User: The target is a bacterial lectin, with this sequence: MRSPVKVSLLAAFGALSLASCSQMQSAVQPSNPTTFFVTSVGNGNGANFGGLAGADRHCQTLAAAVGAGQRTWRAYLSTNDMGGAAPVHARDRIGKGPWTNARGVVVAQNVDELHGNNNLTKQTAITEKGEVVKGRGDTPNEHDVLTGSTPDGRAAPQTCSNWTSGGEGAAIVGHHDRIGLNTSPPMLSWNSSHPTRGCSHEALKATGGAGLLYCFAAD

The starting minibinder is: MTEKEVLADPELARKFRAYARRQLRKYLAEFGDDATPEEITQEINEALVQLVWAVNQGELETLE

In silico complex, binder last:
Amino acid sequence: MRSPVKVSLLAAFGALSLASCSQMQSAVQPSNPTTFFVTSVGNGNGANFGGLAGADRHCQTLAAAVGAGQRTWRAYLSTNDMGGAAPVHARDRIGKGPWTNARGVVVAQNVDELHGNNNLTKQTAITEKGEVVKGRGDTPNEHDVLTGSTPDGRAAPQTCSNWTSGGEGAAIVGHHDRIGLNTSPPMLSWNSSHPTRGCSHEALKATGGAGLLYCFAAD
Amino acid sequence: MTEKEVLADPELARKFRAYARRQLRKYLAEFGDDATPEEITQEINEALVQLVWAVNQGELETLE
Repeated sequence: MRSPVKVSLLAAFGALSLASCSQMQSAVQPSNPTTFFVTSVGNGNGANFGGLAGADRHCQTLAAAVGAGQRTWRAYLSTNDMGGAAPVHARDRIGKGPWTNARGVVVAQNVDELHGNNNLTKQTAITEKGEVVKGRGDTPNEHDVLTGSTPDGRAAPQTCSNWTSGGEGAAIVGHHDRIGLNTSPPMLSWNSSHPTRGCSHEALKATGGAGLLYCFAAD
Repeated sequence: MTEKEVLADPELARKFRAYARRQLRKYLAEFGDDATPEEITQEINEALVQLVWAVNQGELETLE
């Protein structure tokens, strides 16, 4: 059944073995089991992602770049009822959990835990690359994450025109590092701290933001 | 109320300056007194945003 290995061309066999090994390793090893991250970058257009679809594409693109593109990724963003559409609640978009960061740490087991006593801290709310996000006390301070959401993950009024404004308006942000000006609950909220000063990249930057998103695997 | 309206109101502007000074002192105590101009500006901006938010929520009295 198995033919005897011919050793007359060791160089050809060696090259074939290396190629086969590399191919087999890629096929067998999952490259990235991550199901949650904070984006390492915004899109350069402030809060204008071209709506929920554009924000989800940003999550998907960053996830694919680190080998997690086989999952369906959703941005943790709500939209309000402007324009006559029904509101969309971030809590309903992100799947059921559990969610695990790039270091293998579970940040929440399910939607209820995520909106209750979750495991999001500065050290666990890390990027798709496994990096701690710069936050309050760092340079630059990028501790704001866009959500447009109430603490329970439902639509707030402020969504930068449902993620289509890069100028006028405001959006609700959370603090991924759970640190703010004081220890009041809004300042420690990962998802619902305060509105932005505007929707432009510069307005987000002015209060410690960079157009960052939370991304969750919904499947 | 907007940020511009808060800053134009003499009483609210005074409350903002007092609040911003308190928050900047807390920041320096926690993170060191070598803060960059950018970090100081972000603290002042954050204090303004939070004060305006508190005014609009009827919660100005809760700012410490």

Model: All structures and outcomes here come from computational prediction, not from experiment.

User: True or false: relative to the start, K to R at position 26 would favor binding to the target.

Model: True, as predicted, and this becomes the running best. In the binder's second helix, K26 has no lasting contact, while R26 grazes the target's loop residues L181 and N182. Arginine's longer reach may help, though such light contact is a thin explanation.

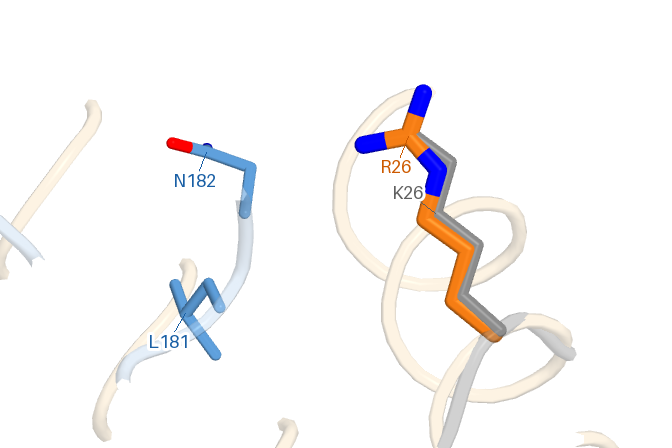
K to R at position 26 is shown near target L181 and N182, with the old side chain gray, the new one orange and target residues blue. In every panel, a dashed line is a polar contact in that particular model; the text goes by what most predictions agree on, which may be fewer bonds.

User: Is the variant with Y to D at position 27 and N to Y at position 45 better, worse, or the same as the running best?

Model: Far worse, by prediction. Binder Y27, in helix 2, rests against target R136 and G137, while N45, in helix 3, hydrogen bonds to target R197 and the backbone of A206. The variant cannot be placed reliably on the target, and this trial cannot separate the two mutations.

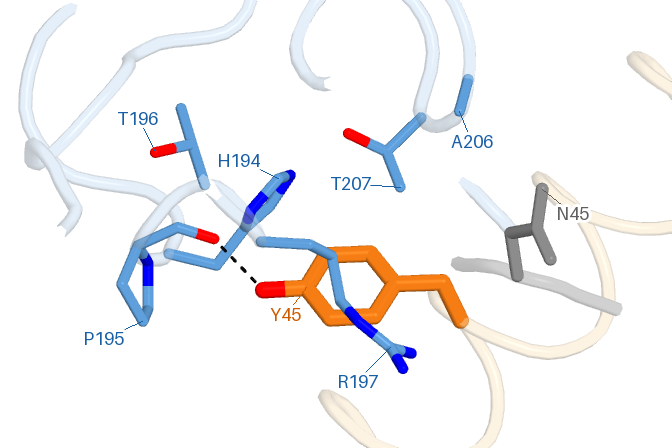
N to Y at position 45 is shown with target residues including R197, A206 and T207.

User: Would L to D at position 48 be expected to raise or lower binding?

Model: Lower it, most likely. L48, in helix 3, only brushes target R197, and D48 forms a salt bridge with it. However, binder Y27 loses its packing against target R136 and G137, and binder F31 leaves R136, which may outweigh the new charge pair.

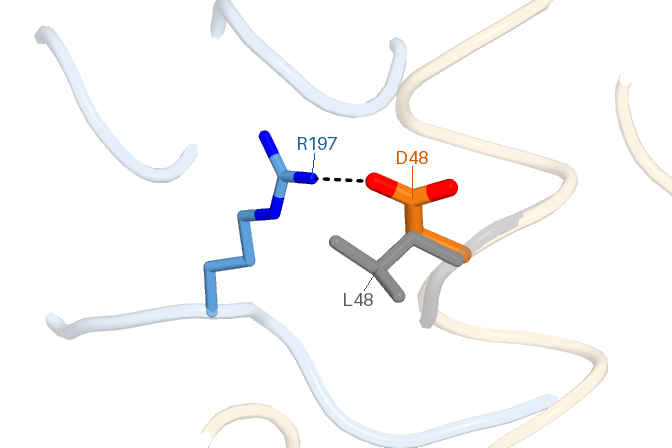
L to D at position 48 is shown with target R197.

User: Judge the variant with N to R at position 45: does binding drop?

Model: Yes, predicted binding drops. R45 lies against target A206 but lacks asparagine's hydrogen bonds and puts a positive charge beside target R197. Both the missing bonds and the repulsion plausibly count against it.

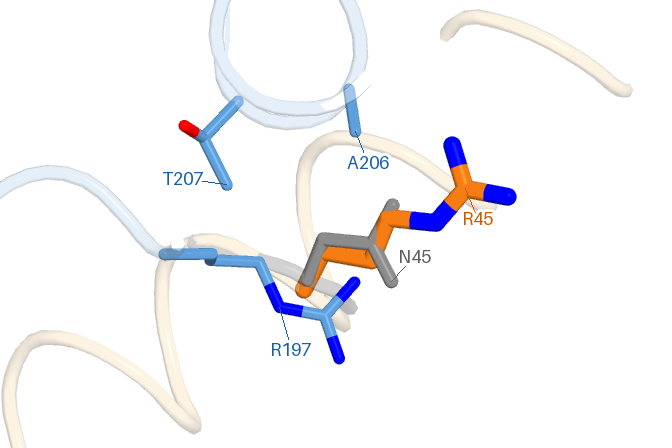
N to R at position 45 is shown with target R197, A206 and T207.

User: How do Q to H at position 42 and N to L at position 45 look for binding?

Model: Poor; modelled binding deteriorates. In helix 3, H42 keeps glutamine's hydrogen bond to the target's K205 backbone and adds contact with A206. L45 packs against target R197 and A206, but its side chain cannot hydrogen bond. That fits a preference for asparagine at 45, although H42 may share the blame.

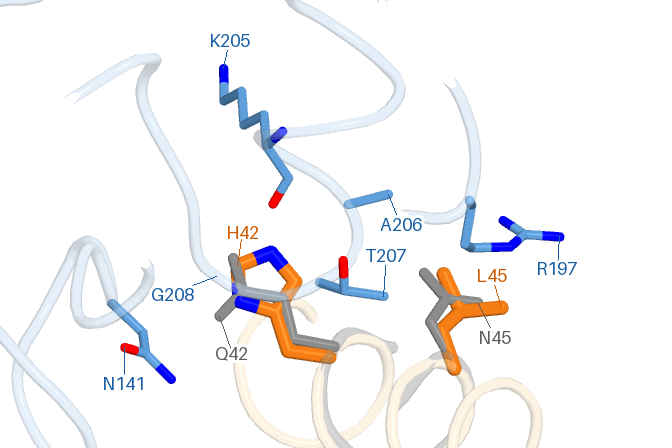
Q to H at position 42 and N to L at position 45 are shown with target residues including R197, K205 and A206.

User: True or false: Y to E at position 19 would favor binding.

Model: False; it is predicted to disfavor binding. Y19, in helix 2, lies against target L181 and hydrogen bonds to N182, whereas E19 hardly reaches either. Binder E46 also leaves L181. Bonds appear elsewhere, to target H143 and the S193 backbone, but apparently do not compensate.

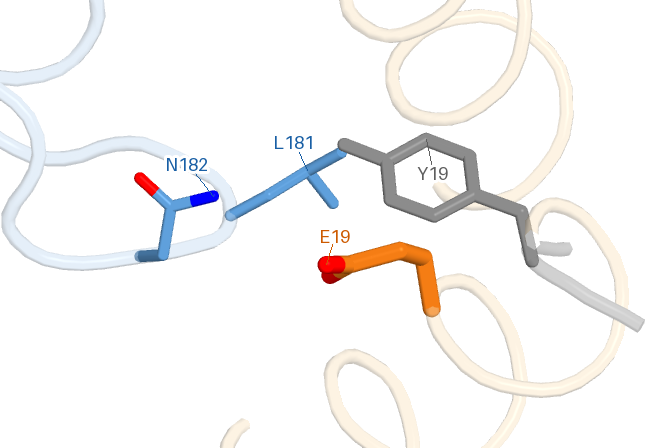
Y to E at position 19 is shown with target L181 and N182.

User: Is N to Y at position 45, on its own, better, worse, or the same as the running best?

Model: Far worse in the prediction, again with no dependable placement, so this mutation is damaging even with Y27 intact. The ring is probably too bulky for the spot where asparagine bonds to target R197 and A206.

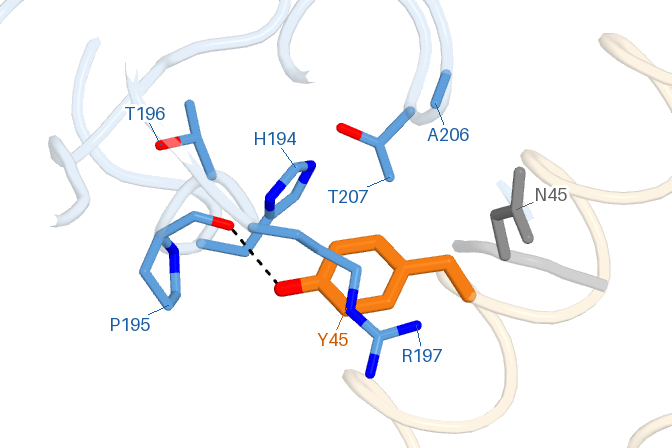
N to Y at position 45 is shown with target residues including H194, R197 and A206.

User: Would E to S at position 39 be expected to raise or lower binding?

Model: Raise it, most likely, and S39 joins R26 in the running best. E39, in helix 3, hydrogen bonds to target T139, while S39 makes no persistent contact. Binder E46 gains a bond to target H175, and binder Y27 leaves target G137. The contacts do not clearly explain the gain.

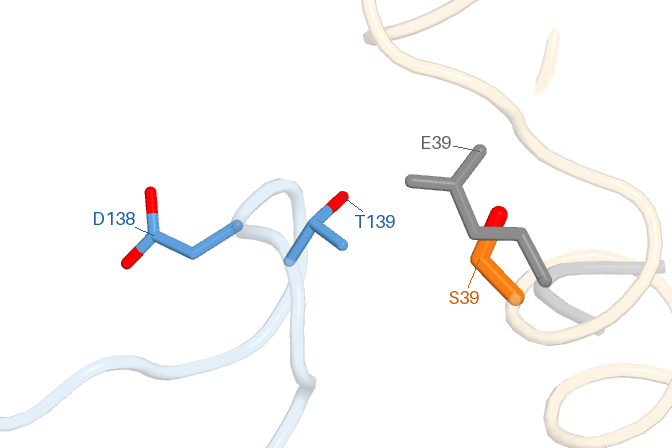
E to S at position 39 is shown with target D138 and T139.

User: Judge the variant with F to Q at position 31 and W to N at position 53: does binding drop?

Model: Yes, computed binding drops. F31, in helix 2, covers target R136 and G137, but Q31 only skims G137. W53, in helix 3, spans target Q158, I172 and P195, while N53 retains just P195. Lost aromatic surface is a likely cause, despite a new salt bridge from binder E30 to target R136, but neither mutation is tested alone.

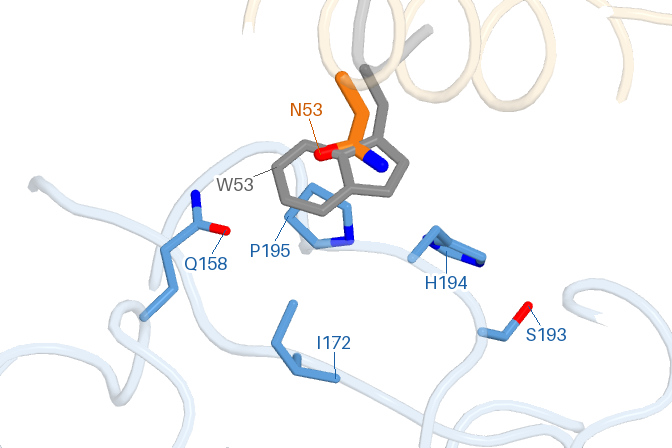
W to N at position 53 is shown with target residues including Q158, I172 and P195.

User: How do Q to V at position 23 and D to K at position 34 look for binding?

Model: Promising: predicted binding improves, and both helix 2 mutations enter the running best. V23 sits against target L181 as Q23 does, and a nonpolar side chain may suit that leucine better. K34, like D34, only grazes target G137 and T139. Binder R26 now bonds to the L181 backbone, and binder E30 pairs with target R136. Neither mutation can take sole credit.

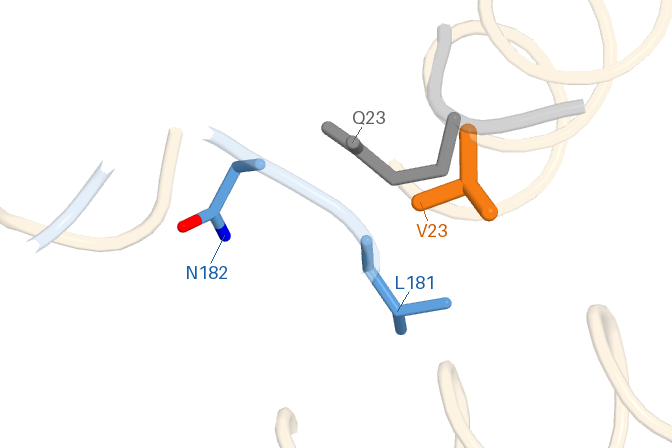
Q to V at position 23 is shown with target L181 and N182.

User: True or false: Q to E at position 50 would favor binding.

Model: False; predicted binding is essentially unaffected, so Q50 stays. Both side chains reach from helix 3 to target L181 and M187. Their similar shape seems to preserve the packing regardless of charge.

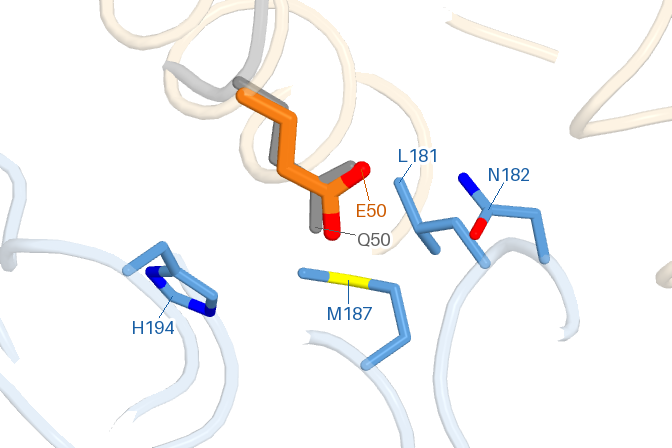
Q to E at position 50 is shown with target L181, N182, M187 and H194.

User: Is the variant with Y to V at position 19 and E to W at position 43 better, worse, or the same as the running best?

Model: Far worse, as modelled. V19 loses tyrosine's hydrogen bond to target N182 and has no stable contact. In helix 3, W43 trades glutamate's salt bridge with target R136 for packing against R136, G180 and L181. The added surface seems a poor substitute for those polar links, though each mutation's share is unknown.

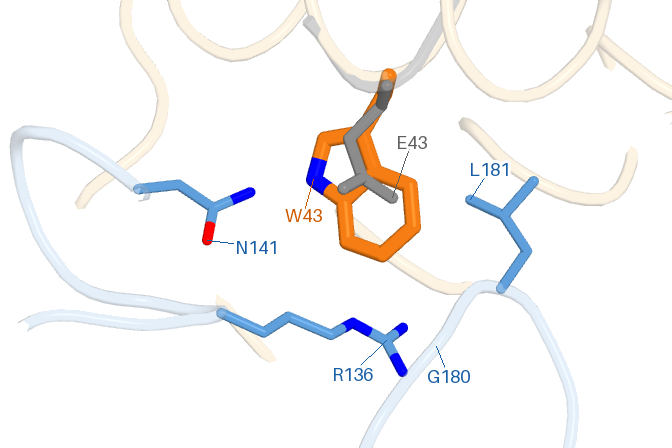
E to W at position 43 is shown with target R136, N141, G180 and L181.

User: Would E to Q at position 64 be expected to raise or lower binding?

Model: Neither; binding is expected to stay about level, and E64 remains. This residue ends the binder's tail and lightly touches target N182 and T183, while Q64 brushes only N182. There seems to be little interaction to lose.

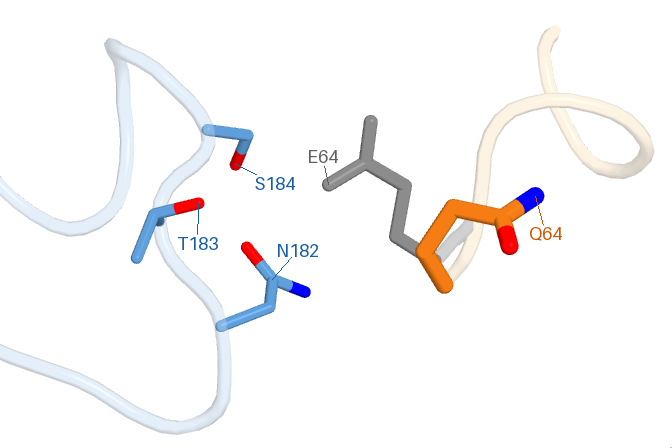
E to Q at position 64 is shown with target N182, T183 and S184.

User: Judge the variant with Y to E at position 27 and Q to V at position 42: does binding drop?

Model: Yes, predicted binding drops sharply. Y27 now only grazes target R136, and E27 makes a salt bridge with it. But V42, resting on target T207, gives up glutamine's hydrogen bonds to the backbones of target N141 and K205, and binder V49 leaves target R197. Those losses may dominate, though the mutations are not separated.

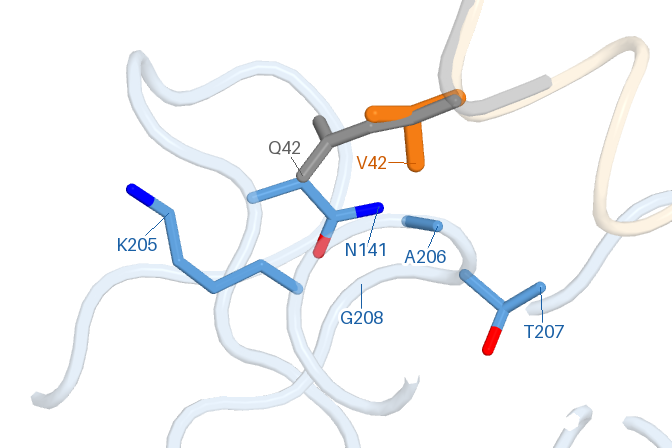
Q to V at position 42 is shown with target residues including N141, K205 and T207.

User: How do E to L at position 3 and E to R at position 64 look for binding?

Model: Poor; computed binding deteriorates. E3, in helix 1, forms a salt bridge with target R197, which the uncharged L3 scarcely reaches. R64 loses the tail's faint contact with target N182 and T183.

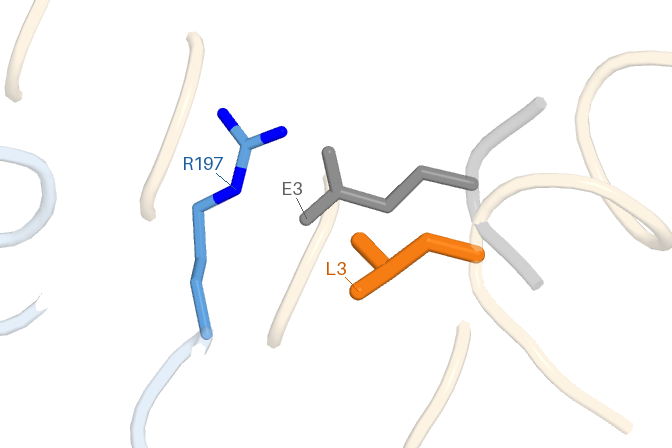
E to L at position 3 is shown with target R197.

User: True or false: E to R at position 64 alone would favor binding.

Model: False; modelled binding is about the same, and the running best stands. R64 just skims target N182. This points to the mutation at position 3, and probably its lost salt bridge, as the cause of the previous drop.

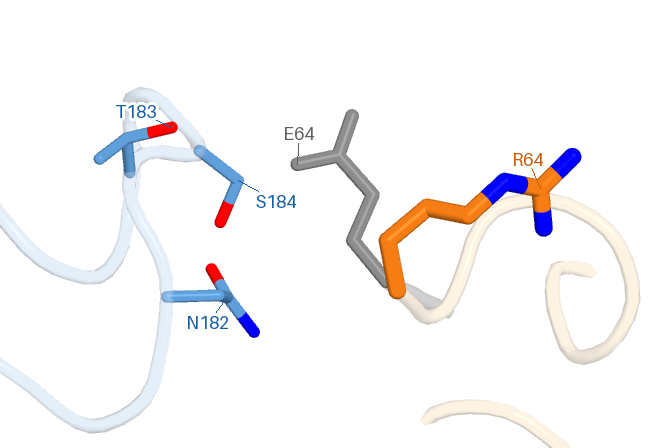
E to R at position 64 is shown with target N182, T183 and S184.

User: Is Q to W at position 50 better, worse, or the same as the running best?

Model: About the same, by prediction, so it is not kept. W50 retains glutamine's contact with target L181 and M187 and extends to P186 and H194. The site appears to have room for a large ring without rewarding it.

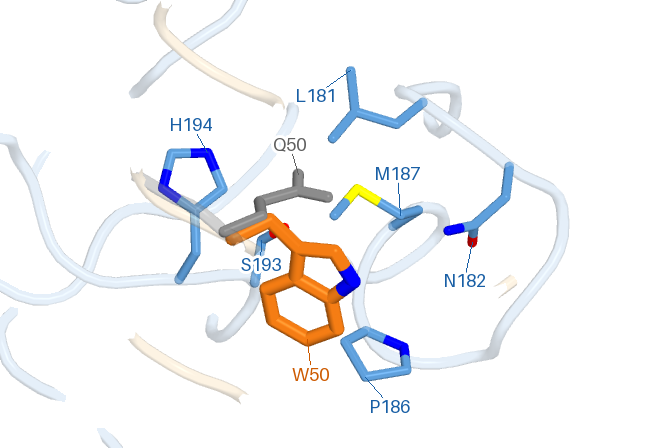
Q to W at position 50 is shown with target residues including L181, P186, M187 and H194.

User: Which design is best overall?

Model: The best carries Q to V at position 23, K to R at position 26, D to K at position 34 and E to S at position 39. It is predicted to bind far better than the start, with a confidently modelled interface.

Its sequence is: MTEKEVLADPELARKFRAYARRVLRRYLAEFGDKATPESITQEINEALVQLVWAVNQGELETLE

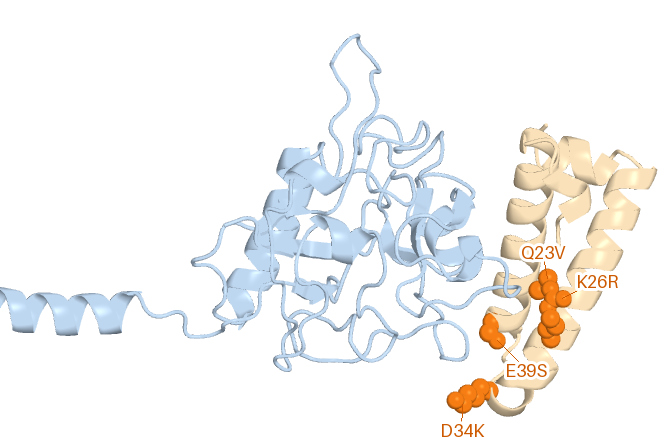
The final complex is shown with the target pale blue, the binder pale orange and side chains that differ from the start as orange spheres.

User: What does this target want from a binder?

Model: The predictions favor well-placed acidic residues facing the target's arginines: binder E3 at R197, and binder E30 and E43 at R136. They also favor amides in helix 3, with Q42 bonding to the target's N141 and K205 backbones and N45 to its R197 and A206.

Around target L181 and N182, the favored binder combines hydrogen bonds from Y19 and R26 with packing from V23, E46 and Q50. Aromatic F31 covers target R136 and G137, while binder V49 and W53 meet target P195. Serine is preferred to glutamate at 39, and positions 50 and 64 tolerate the replacements tried.

The predictions argue against bulky or positive residues at 45, glutamate at 19, aspartate at 48, removing the charge at 3, and stripping the rings from 31 and 53 together. A new salt bridge or extra packing is not enough in itself, especially when existing hydrogen bonds or packing are lost along the way.